# Designing a minibinder for a PHA granule-associated protein

The starting design is a 75-residue minibinder that lays two helices along a largely helical target, the PHA granule-associated protein of Plesiomonas shigelloides.

Target sequence: MSTEIFKTFADQAQNFYAPVYKYNRLLTENLEQLSKVQLSAAKAYSELGLEQIKAVGDIKDPQSLVAFGNKQLELVNKISKQLLDDTQKLSSMNEQFKKELETLTKDQLSHLQVNAN

Starting binder: SWARELLPEFLRIVDDTKADNLALYEEATSDPDIPDGVRFAKLQQYQDAEAQLDGPAEAFTAAVERFERIEEARQ

Here is the predicted structure of the unmutated complex.
């Protein structure tokens, strides 16, 4: 009698607390992915800046100045495109995370319904 | 000089790009329900892009100044 009551509580606790560990692991992995995207972008842009400083030394006539200006405009466009792409990537990762949480929540509720029957 | 007149046009393009990036950031974070971590990551991306756009602005300014020094030396 009391042993069966304790088993029921233990099963309910395990069903509740096990998903908590899965939620925490999912949150940690999502944050790691976000951090990796940010770090990779920062590194790439630092390397491009040094290359541009070296190119200024080649300016000697109107044609080389215009060519350098066009390269700088191209870099401006790449920076904006990278921001757009990275911002959209963060939004997509967040939406995928939400879907994974919904699936985990549905699995938990389904598991509880089976046990109650 | 011609080169000196080109510099303001270039800097205006950079400023317009900064304004476009600000608008993108504001739209991308307009949903009050986004998680704080995602909001913070988007802020960092915007701040990094803002700082990086100073690179082309400074590089082209330096290029114009170098070109003007070369032109003065030729007279």
């Amino acid at each position: 009698m009391s042993t069966e009551i304790f088993k029921t509580f233990a099963d309910q606790a395990q069903n509740f607390y096990a998903p908590v560990y899965k939620y925490n692991r999912l949150l940690t992995e999502n944050l790691e992915q976000l951090s990796k995207v940010q770090l990779s972008a920062a590194k790439a842009y630092s390397e491009l800046g040094l290359e541009q400083i070296k190119a200024v030394g080649d300016i000697k006539d109107p044609q080389s100045l215009v060519a350098f200006g066009n390269k700088q405009l191209e870099l401006v466009n790449k920076i904006s495109k990278q921001l757009l792409d990275d911002t959209q990537k963060l939004s997509s990762m967040n939406e995928q995370f939400k879907k994974e949480l919904e699936t985990l929540t549905k699995d938990q509720l389904s598991h509880l319904q089976v046990n109650a029957n | 000089s011609w080169a000196r007149e080109l510099l303001p046009e270039f800097l205006r393009i950079v400023d317009d790009t900064k304004a476009d990036n600000l608008a993108l950031y504001e739209e991308a974070t307009s949903d009050p329900d986004i998680p704080d971590g995602v909001r913070f990551a988007k802020l960092q991306q915007y701040q990094d892009a803002e700082a990086q756009l100073d690179g082309p602005a400074e590089a082209f300014t330096a290029a114009v100044e170098r070109f003007e020094r070369i032109e003065e030396a030729r007279q």

The binder's first helix meets target residues from Pro62 to Leu84. Its second runs back along the same stretch, from Asn94 past Leu90, Leu83 and Ile79 to Phe68 and the loop around Ile59. Nothing here is measured in a lab: every structure and every outcome is a computed prediction. Each design modifies the running best, and mutations always refer to the binder.

## 1. Tyr46Phe

Tyr46, in the second helix, only grazes target Leu83. Does Tyr46Phe outperform the starting design?

It does not; predicted binding is on par. Phenylalanine is just as loosely engaged, so the hydroxyl appears to contribute little. The starting design remains the running best.

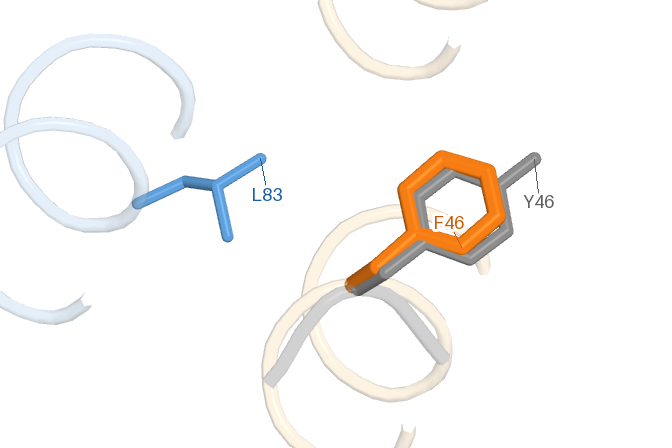
Tyr46Phe beside target Leu83, with the old side chain gray, the new one orange and target residues blue. Only one of the repeated predictions is pictured each time, with dashes for its possible hydrogen bonds; the text follows the consensus of the predictions, so the two can differ.

## 2. Gln44Asn and Ala59Phe

In the second helix, Gln44 brushes target Gln38, and Ala59 rests against target Phe68. Do Gln44Asn and Ala59Phe together strengthen, weaken or preserve binding?

They weaken it greatly, by this estimate, and are dropped. No reliable bound arrangement emerges. A phenyl ring may not fit where a methyl group sat, though neither mutation is tested alone.

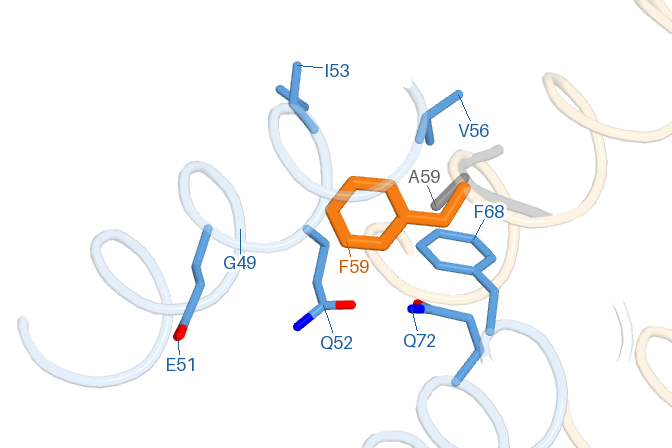
Ala59Phe, laid onto the earlier pose, near target Gln52, Val56, Phe68 and Gln72.

## 3. Ala49Val

Ala49, midway along the second helix, lies against target Leu83. Is binding enhanced by Ala49Val?

No, it is predicted to diminish, so alanine stays. Valine still meets Leu83, but binder Asn21 loses its hydrogen bond to target Ser80, and packing on target Leu84 and Leu90 suffers, despite new contacts elsewhere. The larger side chain probably nudges the binder out of its seat.

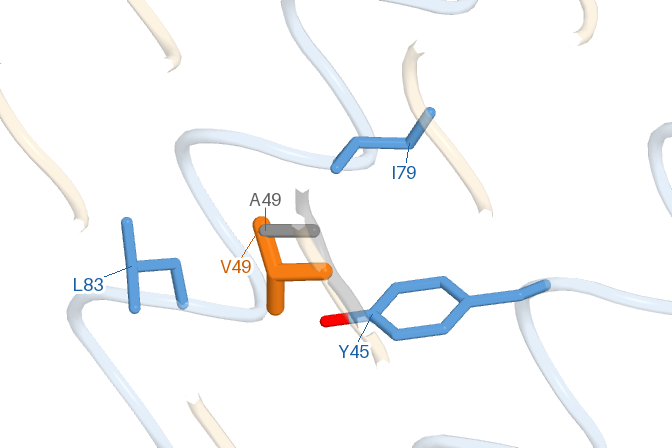
Ala49Val among target Tyr45, Ile79 and Leu83.

## 4. Pro56Ile and Val64Tyr

Further along that helix, Pro56 sits on target Leu75 and Val76, while Val64 skims target Leu65. Does the Pro56Ile and Val64Tyr variant beat the running best?

No, it falls far short in predicted binding and is discarded. Isoleucine keeps proline's partners and tyrosine settles on Leu65, but the first helix loses contacts with target Leu65, Ser80 and Leu84. Added bulk or altered helix shape could be responsible, and the two mutations cannot be separated.

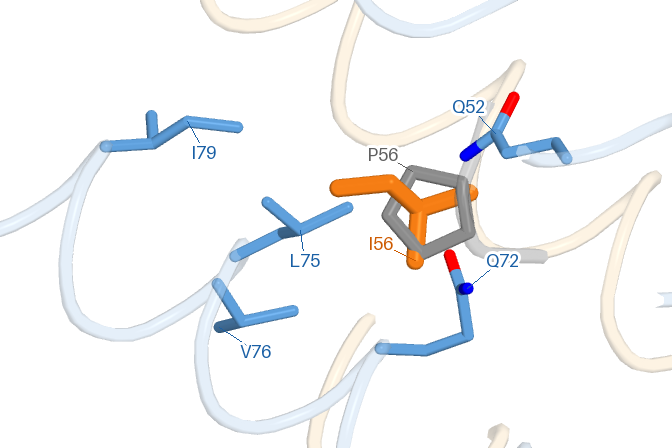
Pro56Ile near target Gln72, Leu75, Val76 and Ile79.

## 5. Gln52Ala

The binder's Gln52, in the second helix, presses against target Tyr45 and Ile79. What is the best estimate for Gln52Ala: stronger, weaker or unchanged binding?

Stronger, by this estimate, and it becomes the running best. Alanine keeps both partners, while binder Ala41 now reaches target Gln38 and binder Asp48 reaches Tyr45. Removing a long polar side chain from a hydrophobic patch likely lets the helix settle closer.

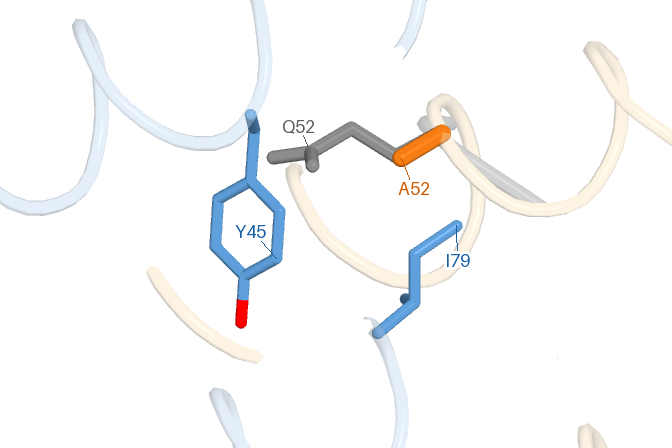
Gln52Ala beside target Tyr45 and Ile79.

## 6. Phe60Met

Phe60, in the second helix, covers target Leu65 and Gly69. Does Phe60Met enhance binding?

No, the prediction is essentially unaltered, and phenylalanine is retained. Methionine holds on to Gly69 but lets go of Leu65, suggesting that a flexible hydrophobic chain can stand in for the ring.

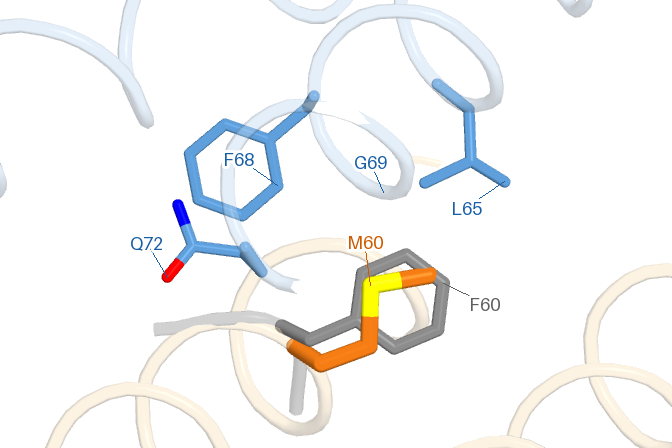
Phe60Met near target Leu65, Phe68, Gly69 and Gln72.

## 7. Pro35Leu and Val38Ile

Pro35, in the loop between the helices, and Val38, early in the second helix, both lean on target Asn94. Do Pro35Leu and Val38Ile together outperform the running best?

They do, in the prediction, and both are carried forward. Leu35 lies against target Phe97 and Lys98 and hydrogen-bonds to Asn94 through its backbone. Ile38 nestles among target Leu34, Leu90, Met93, Asn94 and Phe97. Binder Asp31 gains a salt bridge to Lys98, although it also nears the like-charged target Glu95, and the hydrogen bond to Ser80 goes. Fuller hydrophobic coverage plausibly explains the gain, which belongs to the pair.

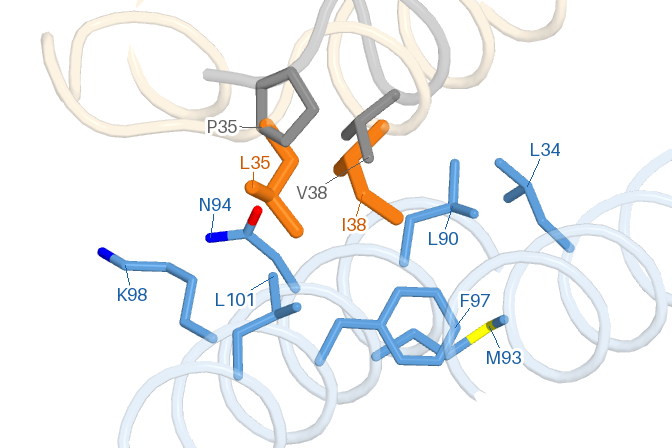
Pro35Leu and Val38Ile near target Leu34, Leu90, Met93, Asn94, Phe97 and Lys98.

## 8. Lys42Leu

Lys42, in the second helix, lies along target Leu90 and hydrogen-bonds to target Ser91. Would Lys42Leu strengthen, weaken or preserve binding?

It weakens it sharply, by this estimate, so lysine stays. The binder shifts, leucine finds no stable partner, and contacts with target Leu34 and Gln38 vanish. Lysine seems to do two jobs, packing with its carbon chain and bonding with its tip, and leucine cannot do the second.

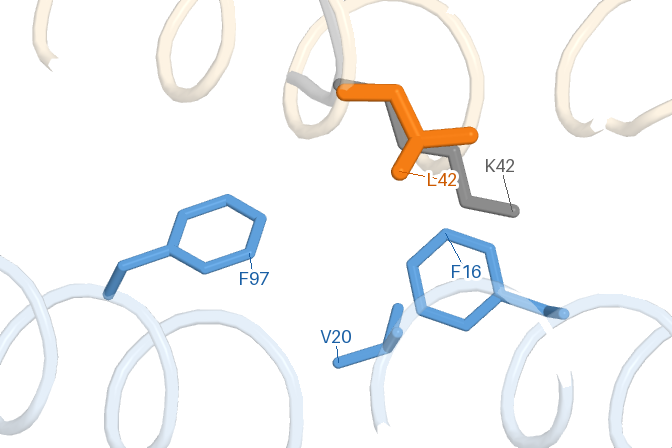
Lys42Leu, with the old binder laid onto the new pose, near target Phe16, Val20 and Phe97.

## 9. Val14Ile and Tyr46Ser

Val14, in the first helix, is at the fringe of target Val76, as Tyr46 is of target Leu83. Is binding enhanced by Val14Ile with Tyr46Ser?

No, predicted binding hardly moves, and neither is kept. Both new residues remain peripheral, though binder Leu24 slips off target Thr87. Position 46 apparently needs no ring at all.

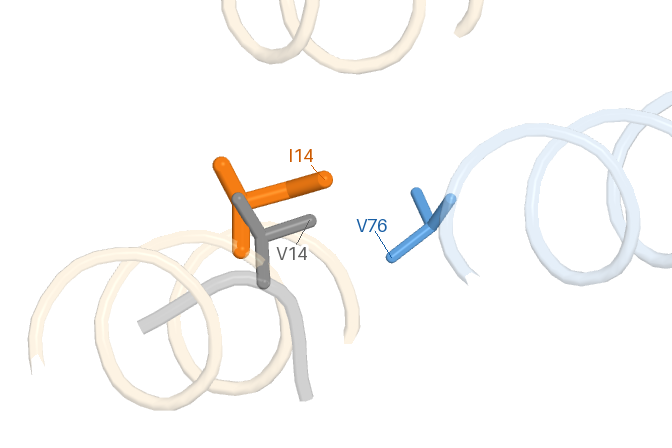
Val14Ile beside target Val76.

## 10. Ile34Ala and Ala49Leu

The binder's loop residue Ile34 scarcely reaches target Asn94, and Ala49 now lies against target Tyr45 and Leu83. Does Ile34Ala with Ala49Leu outdo the running best?

No, it is predicted to bind far less well and is set aside. Ala34 stays marginal, while Leu49 trades Tyr45 for target Ile79. The bond to Ser80 returns, but binder Leu24 leaves target Leu83, Leu84 and Thr87. As with valine, bulk at 49 may pry the first helix away, though the loop mutation could share the blame.

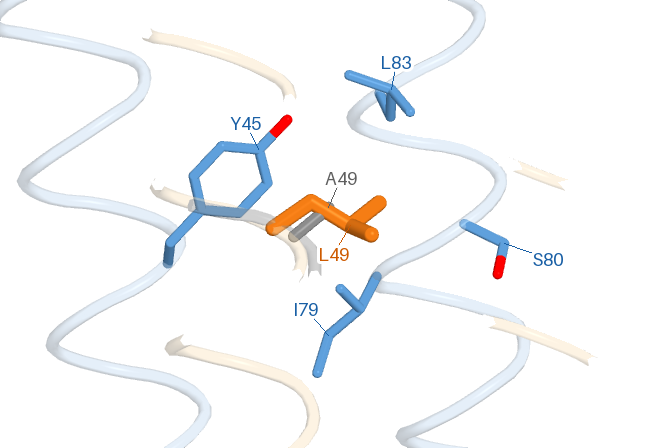
Ala49Leu among target Tyr45, Ile79, Ser80 and Leu83.

## 11. Ile34Pro

Ile34, then, still makes only a glancing contact with target Asn94. Does Ile34Pro strengthen, weaken or preserve binding?

It weakens it, by this estimate, and isoleucine stays. Proline rests on target Lys98, but Asp31's salt bridge and Leu35's backbone hydrogen bond both disappear. Since the alanine variant also fared poorly, isoleucine may help to shape the loop for its neighbours.

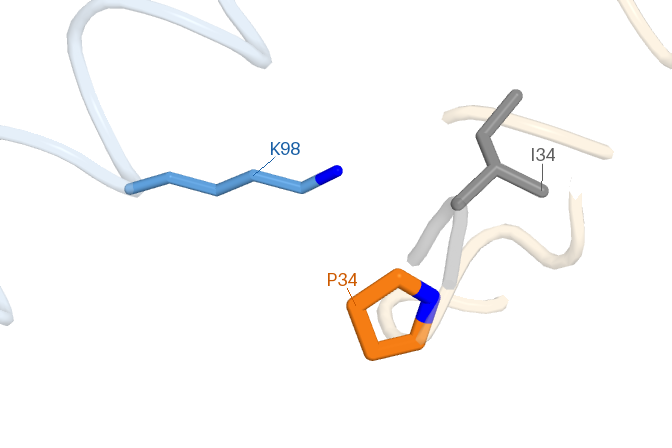
Ile34Pro, with the old binder laid onto the new pose, beside target Lys98.

## 12. Arg66Gln

Arg66, late in the second helix, began hydrogen-bonded to the target's backbone but now only brushes target Gly57 and Ile59. Is binding improved by Arg66Gln?

No, it is expected to be much the same, and arginine remains. Glutamine lies against Ile59, and the positive charge seems dispensable here.

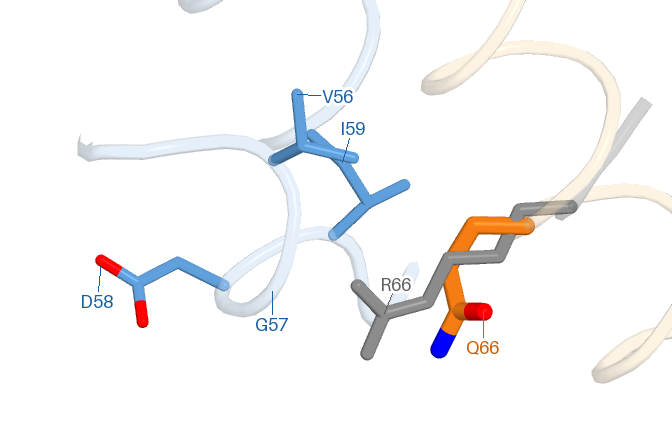
Arg66Gln near target Val56, Gly57, Asp58 and Ile59.

## 13. Asp48Met

Asp48, in the second helix, sits against target Tyr45. Does Asp48Met outperform the running best?

Yes, it is predicted to bind better, and it becomes the running best. Methionine spreads over target Ala41, Ala42 and Tyr45. Binder Pro56 gains target Gln72, while Ile38 gives up target Leu34. This nonpolar surface likely suits a long hydrophobic chain better than a carboxylate, which is costly to strip of water.

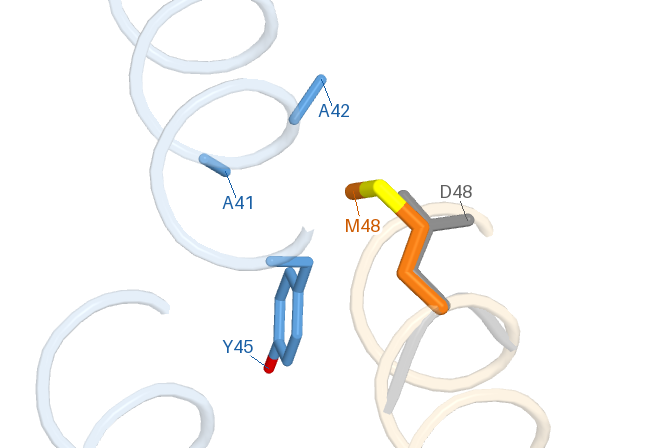
Asp48Met against target Ala41, Ala42 and Tyr45.

## 14. Leu35Lys and Gly55Ser

Leu35 packs against target Phe97 and Lys98 and bonds to Asn94, while Gly55, in the second helix, just reaches target Gln52. Do Leu35Lys and Gly55Ser strengthen, weaken or preserve binding?

They preserve it, by this estimate, and are not adopted. Lys35 loses Phe97 but keeps the other contacts, and Ser55 hydrogen-bonds to Gln52. Either both changes matter little, or they offset each other.

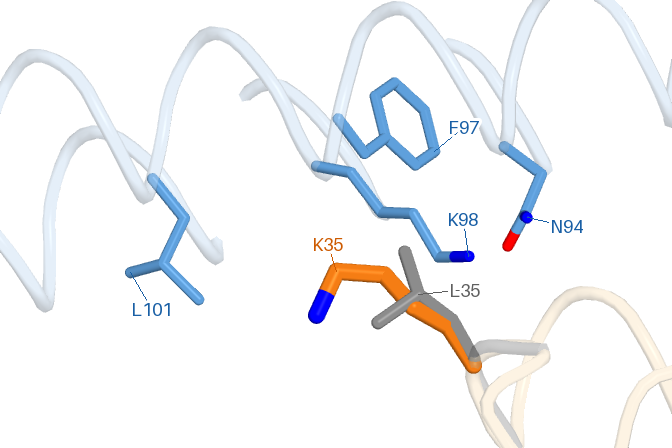
Leu35Lys near target Asn94, Phe97, Lys98 and Leu101.

## 15. Tyr46Phe and Ala63Tyr

Tyr46 still grazes target Leu83, and Ala63, late in the second helix, touches target Ile59 and Phe68. Is binding enhanced by Tyr46Phe with Ala63Tyr?

No, the prediction is about level, and the running best stands. Phe46 stays peripheral. Tyr63 adds packing on target Val56 and Gly57, with a hydrogen bond to the latter's backbone. There is room for a ring, but the contacts do not explain why it brings no gain.

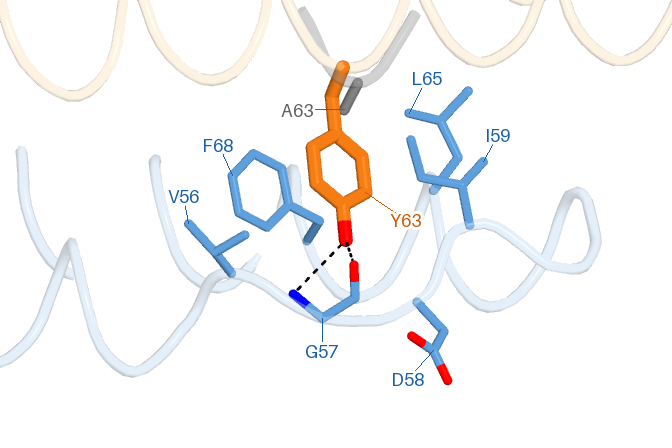
Ala63Tyr near target Val56, Gly57, Ile59 and Phe68.

## 16. Pro56Asn

Pro56 now sits against target Gln72, Val76 and Ile79. Does Pro56Asn surpass the running best?

No, predicted binding is far poorer, with no dependable placement on the target, so proline stays. Asparagine brings a polar amide to a mostly hydrophobic site. The variant carrying isoleucine here also did badly, so proline's compact shape or its effect on the helix may matter too.

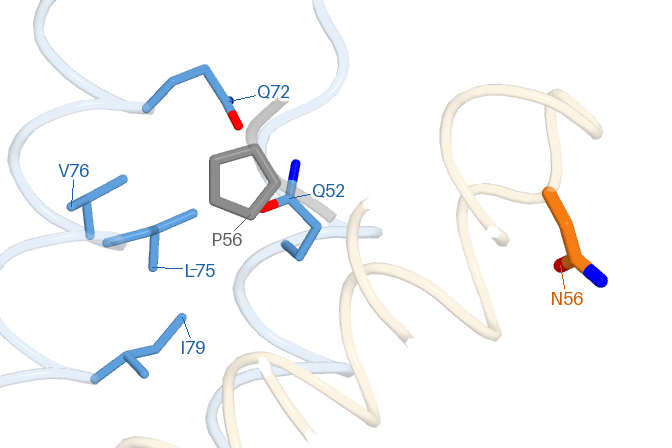
Pro56Asn, laid onto the earlier pose, near target Gln72, Leu75, Val76 and Ile79.

## What the target wants

The best overall is design 13, which carries Pro35Leu, Val38Ile, Asp48Met and Gln52Ala. It is predicted to bind far better than the start, with a confidently modelled interface.

Final binder: SWARELLPEFLRIVDDTKADNLALYEEATSDPDILDGIRFAKLQQYQMAEAALDGPAEAFTAAVERFERIEEARQ

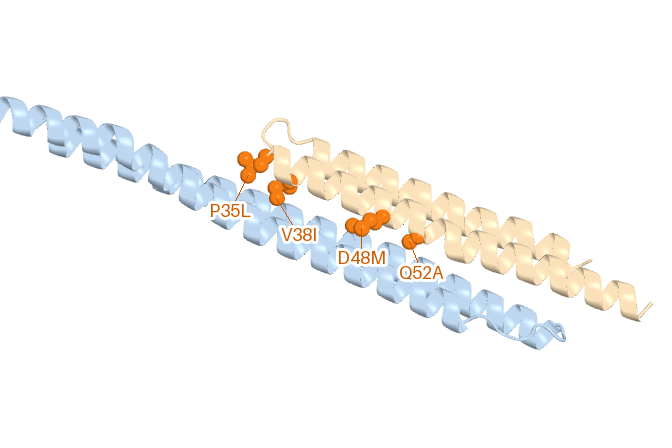
The final complex, with the target pale blue, the binder pale orange and the side chains that differ from the start as orange spheres.

The predictions favor a long hydrophobic seam with side chains sized to each site. At its centre, target Tyr45, Val76, Ile79 and Leu83 suit compact binder residues: alanine at 49 and 52, and proline at 56. Beside them, methionine at 48 covers target Ala41, Ala42 and Tyr45. Near target Leu90 to Lys98, the favored arrangement pairs leucine at 35 with isoleucine at 38, keeps isoleucine at 34, and retains lysine at 42 for target Ser91. Binder Trp2, Phe10, Leu24, Leu53 and Phe67 supply further packing, though none was varied.

Binder positions 14, 46, 60, 63 and 66 tolerate the substitutions tried, without predicted gain. The predictions argue against added bulk at 49, replacing proline at 56, leucine at 42 and proline at 34, and, less certainly, against a large ring at 59.